Side-chain replacements in a nanobody designed against an archaeal dihydroneopterin aldolase

This site on an archaeal dihydroneopterin aldolase mixes nonpolar and charged groups along a helix, beside a short strand. A binder must cover the hydrophobic side chains while accommodating neighboring lysines and the strand's polar backbone. All structures and outcomes described here came from computation and remain predictions that no experiment has checked.

Target sequence: MKLNEIELKAKKYFFKDVTDRDRAIFEGAITLGAIFHQYVGTPIKNDLKILEALEKSIELTMSCQPYIEKVEAKIISSKLKSGEHSYDYSELKGENLVIKVVSKYGKVRVHSGIKYIPELDFPLMYIESIEE

Starting nanobody: QWQLVESGGGLVQAGGSLRLSCTASGFASTPLLMAWYRQTAGNEREWVAFIAINGGAEYAKSVKGRFTISRDNAKNTVYLQMNSLKPEDTAVYYCATLGRPIETLILDLYWGQGTPVTVSS

Predicted starting complex, target first:
Amino acid sequence: MKLNEIELKAKKYFFKDVTDRDRAIFEGAITLGAIFHQYVGTPIKNDLKILEALEKSIELTMSCQPYIEKVEAKIISSKLKSGEHSYDYSELKGENLVIKVVSKYGKVRVHSGIKYIPELDFPLMYIESIEE
Amino acid sequence: QWQLVESGGGLVQAGGSLRLSCTASGFASTPLLMAWYRQTAGNEREWVAFIAINGGAEYAKSVKGRFTISRDNAKNTVYLQMNSLKPEDTAVYYCATLGRPIETLILDLYWGQGTPVTVSS
């Protein structure tokens, strides 16, 4: 069964007043949560090839999610331990992630992301913009 | 004891095809990303293709349209179908995986030993 066939049957399970804007936001939020929970807590070395492979894993995996148009991922290496001469591994934390997601439902696009906000000391998940 | 076992390399004429495979074992879960790299003498390994756990794939510009990466998660195996081969594709091809070995659970990029591919004119 193709995704568009599933969507046609799935609409009745959504509240009748849910808009395309609401769906685009909802789908983006699911993707941000999935990225955060799947990758935060992972022991990882501060090595360029490993970080690039992980960024690509996030992008390729999450861009195949329904209603996801684009995912960009960057891992902030300056907050990780140096791994050059040691067996030390850093635990990947939310503050290491810079994520940008574009979700689309109907004509609506939502730009959302994850970014560490120093003033809050918090890896904030947020909506950046909405295009209707 | 994790392993990455590559196969399928060899000698082929230009315009021909080869299919590489690589089987991962000793990892705690299905690898997040499997990849192919290649290396020519005197150069650093260059990326060829990535494939994520759900099948999302990306290719280097030099091979896009000619090479296809695929994976079988039940077998922890990645494949590289190489069509329309050129002499410039001559290299040692390395399988790589972003995974967690059972013994350490450390997410790292793990490498196979390489399988040589030669494309003659």

Numbering is sequential along each chain and follows no antibody scheme. Target residues are labeled as such, and all others belong to the nanobody. Each variant was compared with the parent sequence, meaning the best design up to that point.

Variant 1 was A52Y+D108W+L109Y. In CDR2, A52 had touched target L60 and T61; in CDR3, D108 had touched target K45 and I50, and L109 target K49. The variant was predicted to bind far worse. It could not be placed reliably on the target, perhaps because three new aromatic side chains crowded the interface.

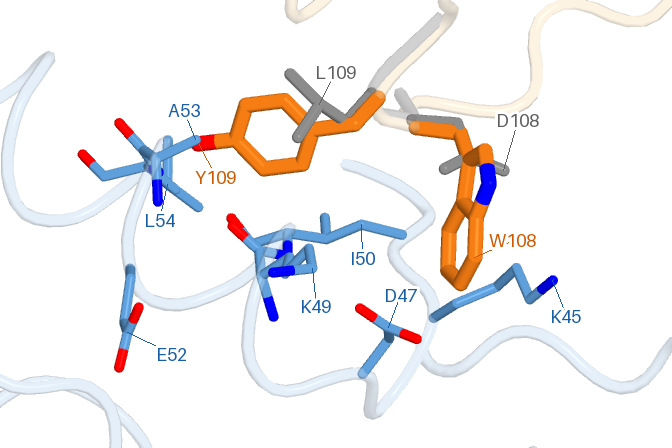
D108W+L109Y overlaid on the parent's pose near target K45, K49 and I50, with old side chains gray, new ones orange and target residues blue. Here and below, any dashes link polar atoms that lie close in one sampled model; the text counts only contacts that most of the models share.

Variant 2 was E58T+T104S+I106V. E58 had formed a salt bridge with target K56 and touched target L60, T104 had no stable contact, and I106 had met target Y89. It was predicted to bind better and became the parent sequence. T58 kept only target L60, S104 remained free, and V106 contacted target P43, I44 and Y89. A closer fit against the strand may have outweighed losing both the salt bridge and a hydrogen bond from R100 to target T42.

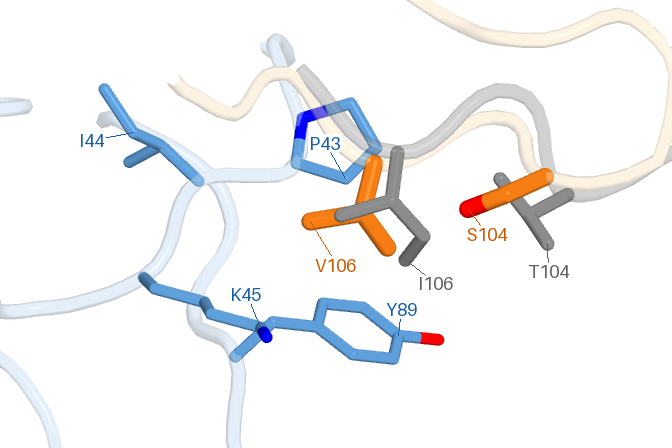
I106V+T104S with target P43, I44, K45 and Y89.

Variant 3, L33V+L98V+L107Y, replaced three leucines. L33 had rested on target A53 and S57, L98 on target A53 and L54, and L107 on target T42 and L54, with a backbone hydrogen bond to target P43. A much weaker binder was expected. No dependable binding geometry emerged, suggesting that at least one leucine provided an important fit.

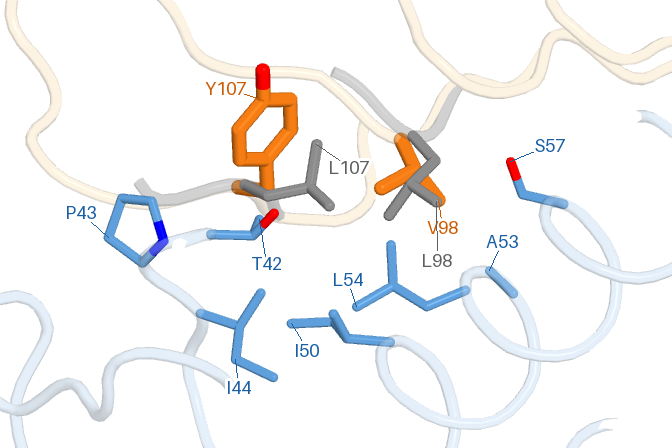
L107Y+L98V with target T42, P43, A53 and L54.

In variant 4, A52W+T58Q+R100T, the first two positions had contacted target L60, while R100 had grazed target T42. Predicted binding was far worse, and the complex was poorly defined. Tryptophan may have been too large for the space alanine occupied.

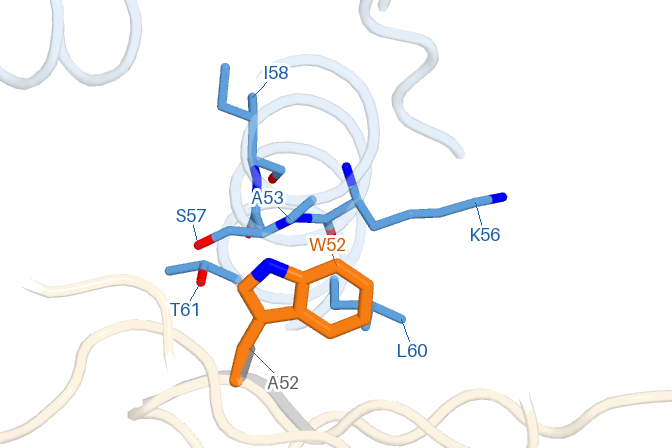
A52W overlaid on the parent's pose near target S57, L60 and T61.

Variant 5 was G56A+I102A+D108E. G56 had brushed target L60 and C64, I102 had no stable contact, and D108 had paired with target K45. Expected to be a stronger binder, it became the parent sequence. A56 settled against target L60, and E108 kept the salt bridge while reaching target I50; A102 stayed free. The added packing plausibly offset N54 losing its hydrogen bond to target T61 and its contact with target C64.

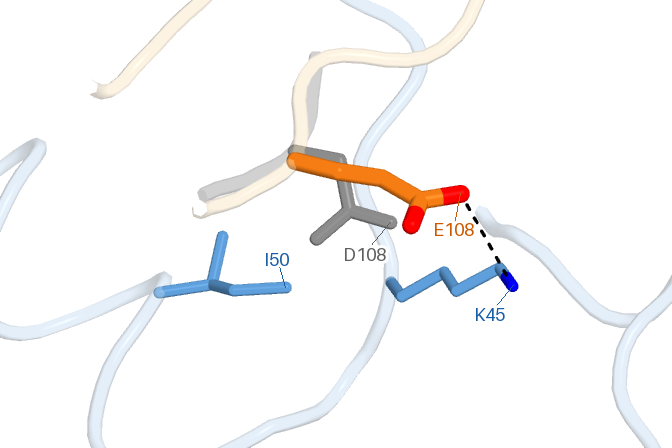
D108E with target K45 and I50.

Variant 6, N54Q+A56I+T58F, altered CDR2, where N54 had touched target T61 and the other two target L60. It was predicted to bind far worse. Those contacts persisted, Q54 and I56 added target C64, and F58 added target K56, so the contacts did not explain the decline.

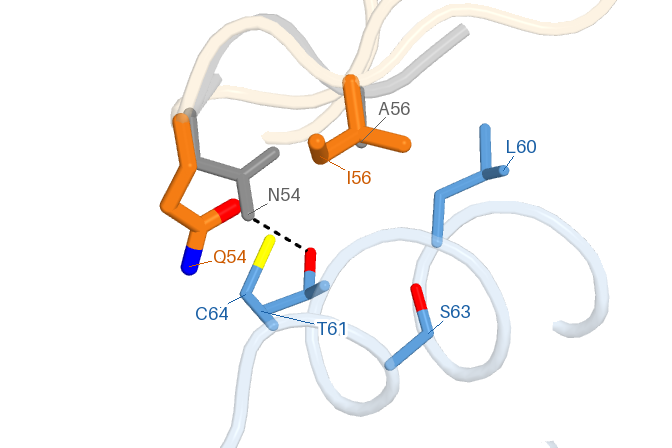
N54Q+A56I with target L60, T61, S63 and C64.

Variant 7, F50N+A52G+N54Y, replaced residues lying against target K56, L60 and T61, respectively. A weaker binder was expected. Y54 reached target T61 and C64, but N50 and G52 made only glancing contacts, and T58 lost target L60. Thinner packing on the helix may have outweighed gains elsewhere.

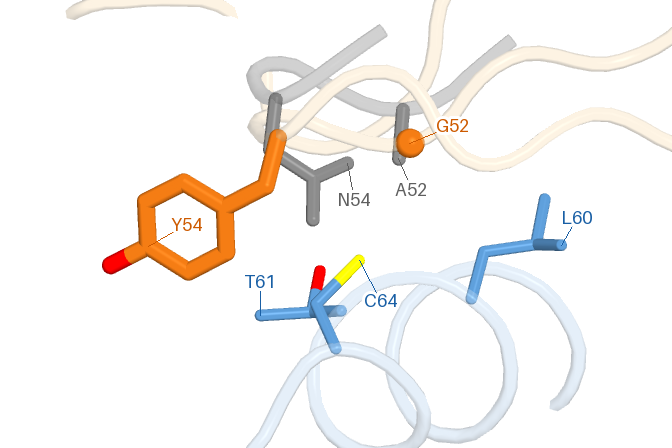
N54Y+A52G with target L60, T61 and C64.

Variant 8 was R100M+V106I+E108D. R100 had skimmed target T42 and P43, V106 had contacted target P43, I44 and Y89, and E108 target K45 and I50. It was predicted to bind worse. M100 remained marginal and D108 kept both partners, but I106 merely brushed target Y89, again suggesting that valine fitted better.

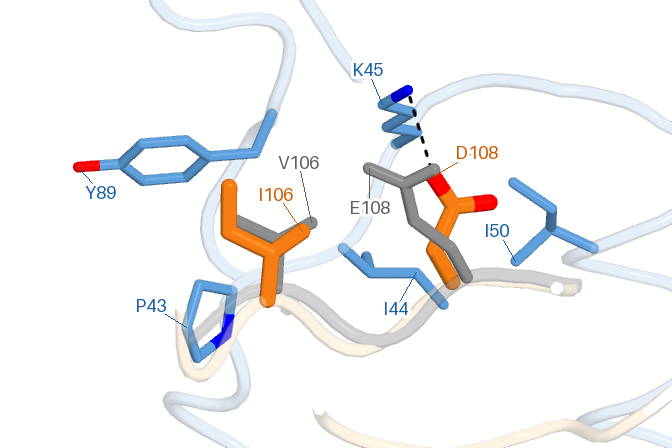
E108D+V106I with target P43, I44, K45, I50 and Y89.

Variant 9, T30P+P101S, changed CDR1 and CDR3 residues that had no lasting target contact. It was predicted to bind better and was carried forward. Neither new residue engaged the target, leaving the gain unexplained, although adding or removing proline can alter loop shape.

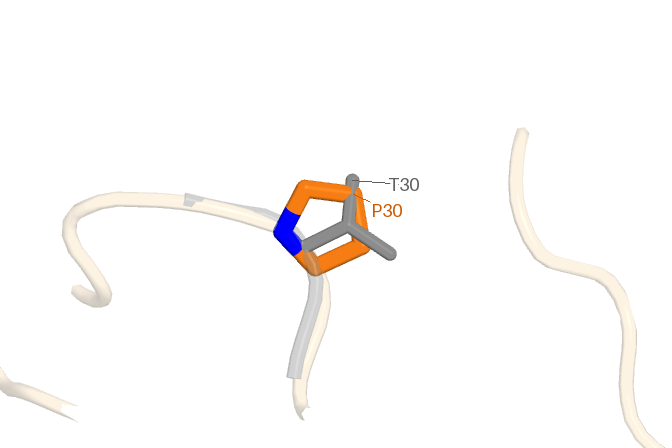
T30P, with no target residue close enough to draw.

Variant 10 was I53S+G99A+L105G. Of the old residues, only L105 had approached the target, grazing its P43. This was expected to be a stronger binder and became the parent sequence. The new residues added no contacts, but W47 gained target K56, F50 target A53 and V106 target K45, while N54 drew back from target T61. The benefit was probably indirect, through a shift in how the nanobody sat.

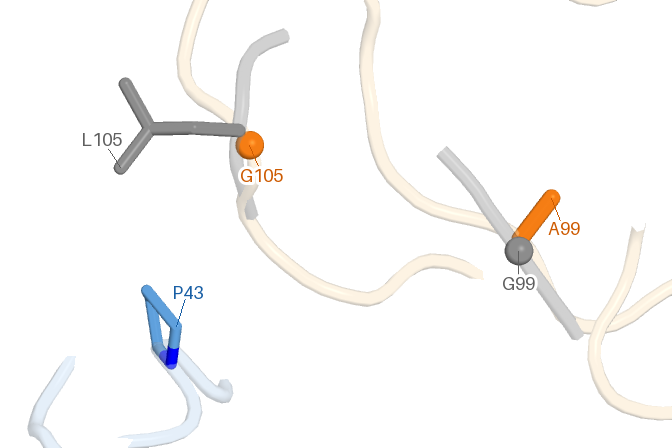
L105G+G99A with target P43.

In variant 11, A52Y+L109I, A52 had touched target L60, and L109 target K49 and I50. The pair was predicted to bind worse. Y52 added target T61 and I109 kept both partners, so contacts alone offered no explanation.

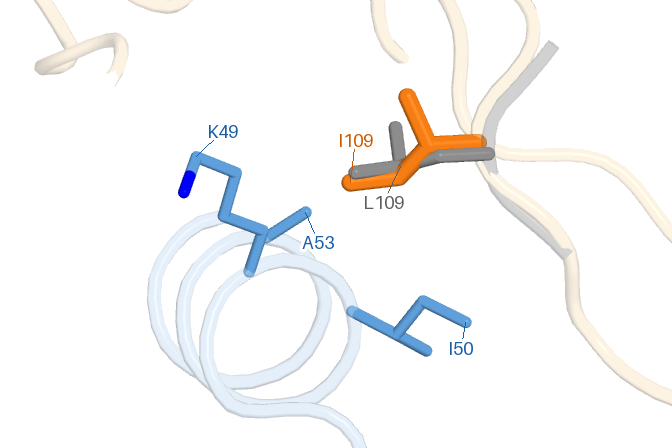
L109I with target K49, I50 and A53.

Variant 12 was L32M+T58R+E108G. T58 had rested on target L60, while L32 had lightly touched target L54 and S57, and E108 target K45 and I50. A weaker binder was expected. M32 met target Y39, and G108 only brushed target I50. R58 paired with target E59 but lay near the positive target K56, and framework contacts from E44 and W47 disappeared. Charge repulsion may have contributed.

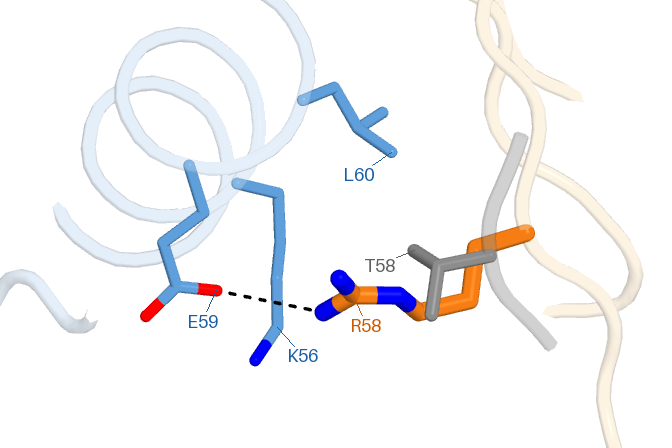
T58R with target K56, E59 and L60.

Variant 13 was A52V+L107F+E108D. A52 had contacted target L60, L107 target T42, I44 and L54, and E108, loosely, target K45 and I50. Predicted binding was worse. V52 added target S57 and D108 formed a salt bridge with target K45, but F107 lost target I44 while keeping its backbone hydrogen bond. A flat ring may have fitted between strand and helix less well than leucine.

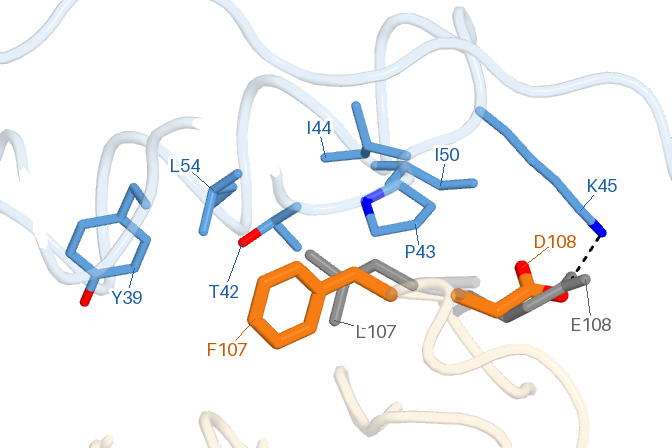
L107F+E108D with target T42, P43, I44, K45 and L54.

Variant 14 was L32W+L33H+L107Y. L32 had skimmed the target helix, L33 had covered target A53 and S57, and L107 had bridged strand and helix. It was expected to be a far weaker binder. No reliable complex formed in the model; as in variant 3, positions 33 and 107 changed together, so their effects could not be separated.

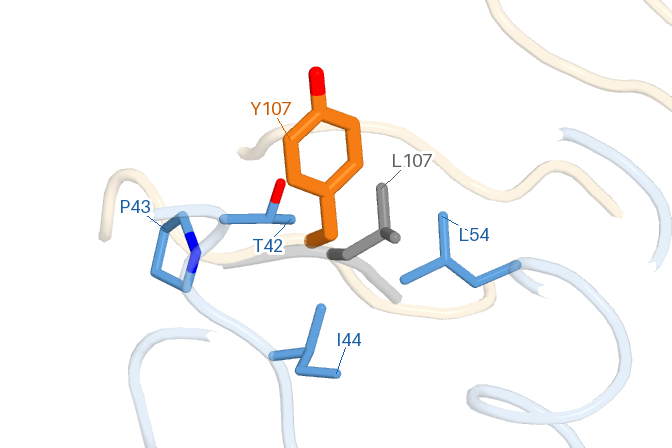
L107Y with target T42, P43, I44 and L54.

Variant 15 was L33Y+F50A+N54T. L33 had touched target A53 and S57, F50 target A53 and K56, and N54, faintly, target L60, T61 and C64. It was predicted to bind worse. Y33 extended to target K56 and L60, and T54 met target C64, but A50 lost both former partners and W47 lost its hydrogen bond to target E52. The new ring apparently did not compensate for these losses.

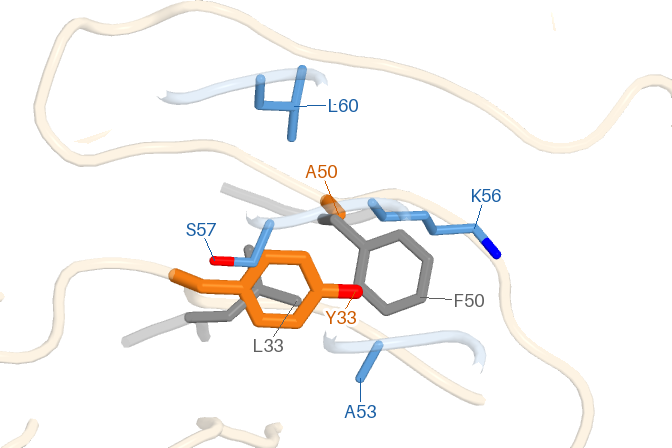
L33Y+F50A with target A53, K56, S57 and L60.

Variant 16, F50Y+A52W+L109V, replaced residues that together had covered target K49, I50, A53, K56 and L60. A much weaker binder was expected. Its position on the target was uncertain, as in variant 4, consistent with crowding by W52 without proving it.

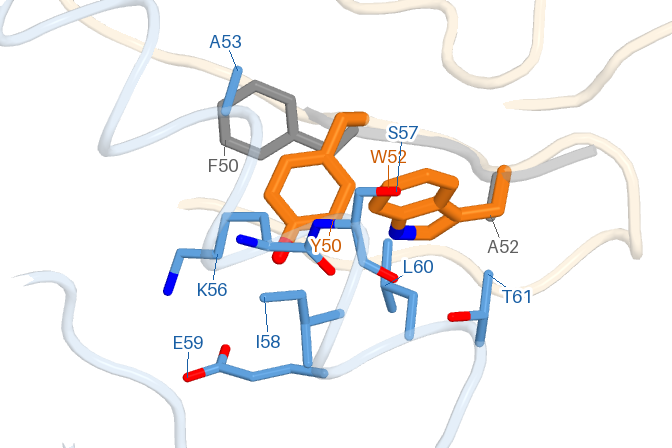
A52W+F50Y overlaid on the parent's pose near target A53, K56, S57 and L60.

Variant 17 was R100Y+V106L+L109W. R100 had grazed target T42 and P43, V106 had contacted target P43, I44, K45 and Y89, and L109 target K49 and I50. It was predicted to bind far worse. Y100 pressed against the strand and W109 hydrogen-bonded to the backbone of target K49, but L106 lost target I44, and E44 and W47 lost their contacts. The bulkier CDR3 may have displaced the framework.

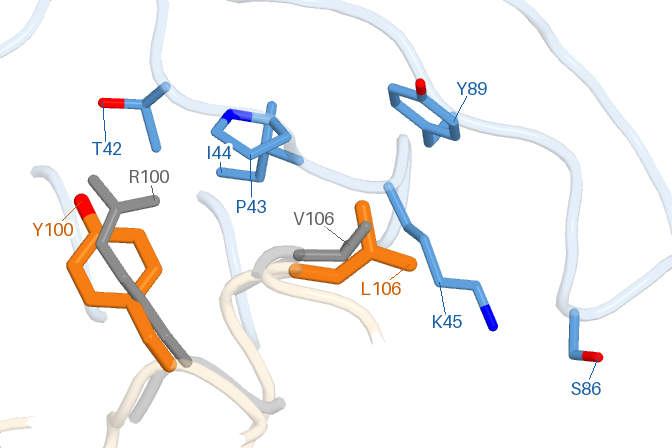
V106L+R100Y with target T42, P43, I44, K45 and Y89.

In variant 18, L32D+G105I, L32 had brushed target L54 and S57, and G105 target P43. Predicted binding was about the same, and the parent sequence was retained. D32 hydrogen-bonded to target S57, while I105 only skimmed target P43 and Y89. Both positions seemed peripheral enough to tolerate these changes.

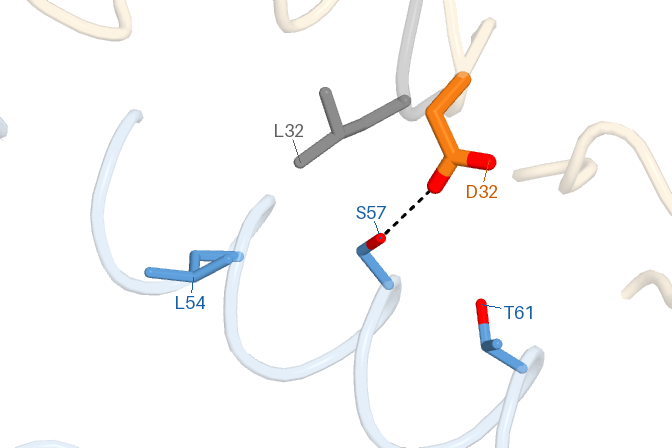
L32D with target L54, S57 and T61.

The best design overall was variant 10, which carried T30P+I53S+G56A+E58T+G99A+P101S+I102A+T104S+L105G+I106V+D108E. It was predicted to bind far better than the starting nanobody, with a confidently modelled interface.

Final sequence: QWQLVESGGGLVQAGGSLRLSCTASGFASPPLLMAWYRQTAGNEREWVAFIASNGAATYAKSVKGRFTISRDNAKNTVYLQMNSLKPEDTAVYYCATLARSAESGVLELYWGQGTPVTVSS

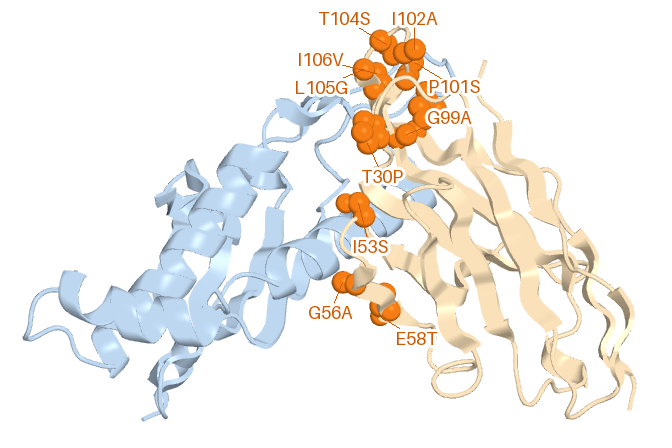
The final complex, with the target pale blue, the nanobody pale orange and side chains differing from the start as orange spheres.

Because replacements always came in groups, preferences at single positions remained inferences. The predictions favored leucines at 33, 98 and 109 along the target helix, and at 107, where the side chain joined helix to strand and the backbone bonded to target P43. They favored valine at 106 against the strand and target Y89, and small residues (A52, A56 and T58) around target L60. Aromatic F50, W47 and W111 lay against the helix lysines, while E44 paired with target K49 and W47 hydrogen-bonded to target E52. Glutamate was favored at 108, although its final contact was light. The predictions disfavored combinations that put aromatic rings at 52, 107 or 109, placed long or bulky residues at 58, removed F50, or gained loop contacts at the expense of framework ones.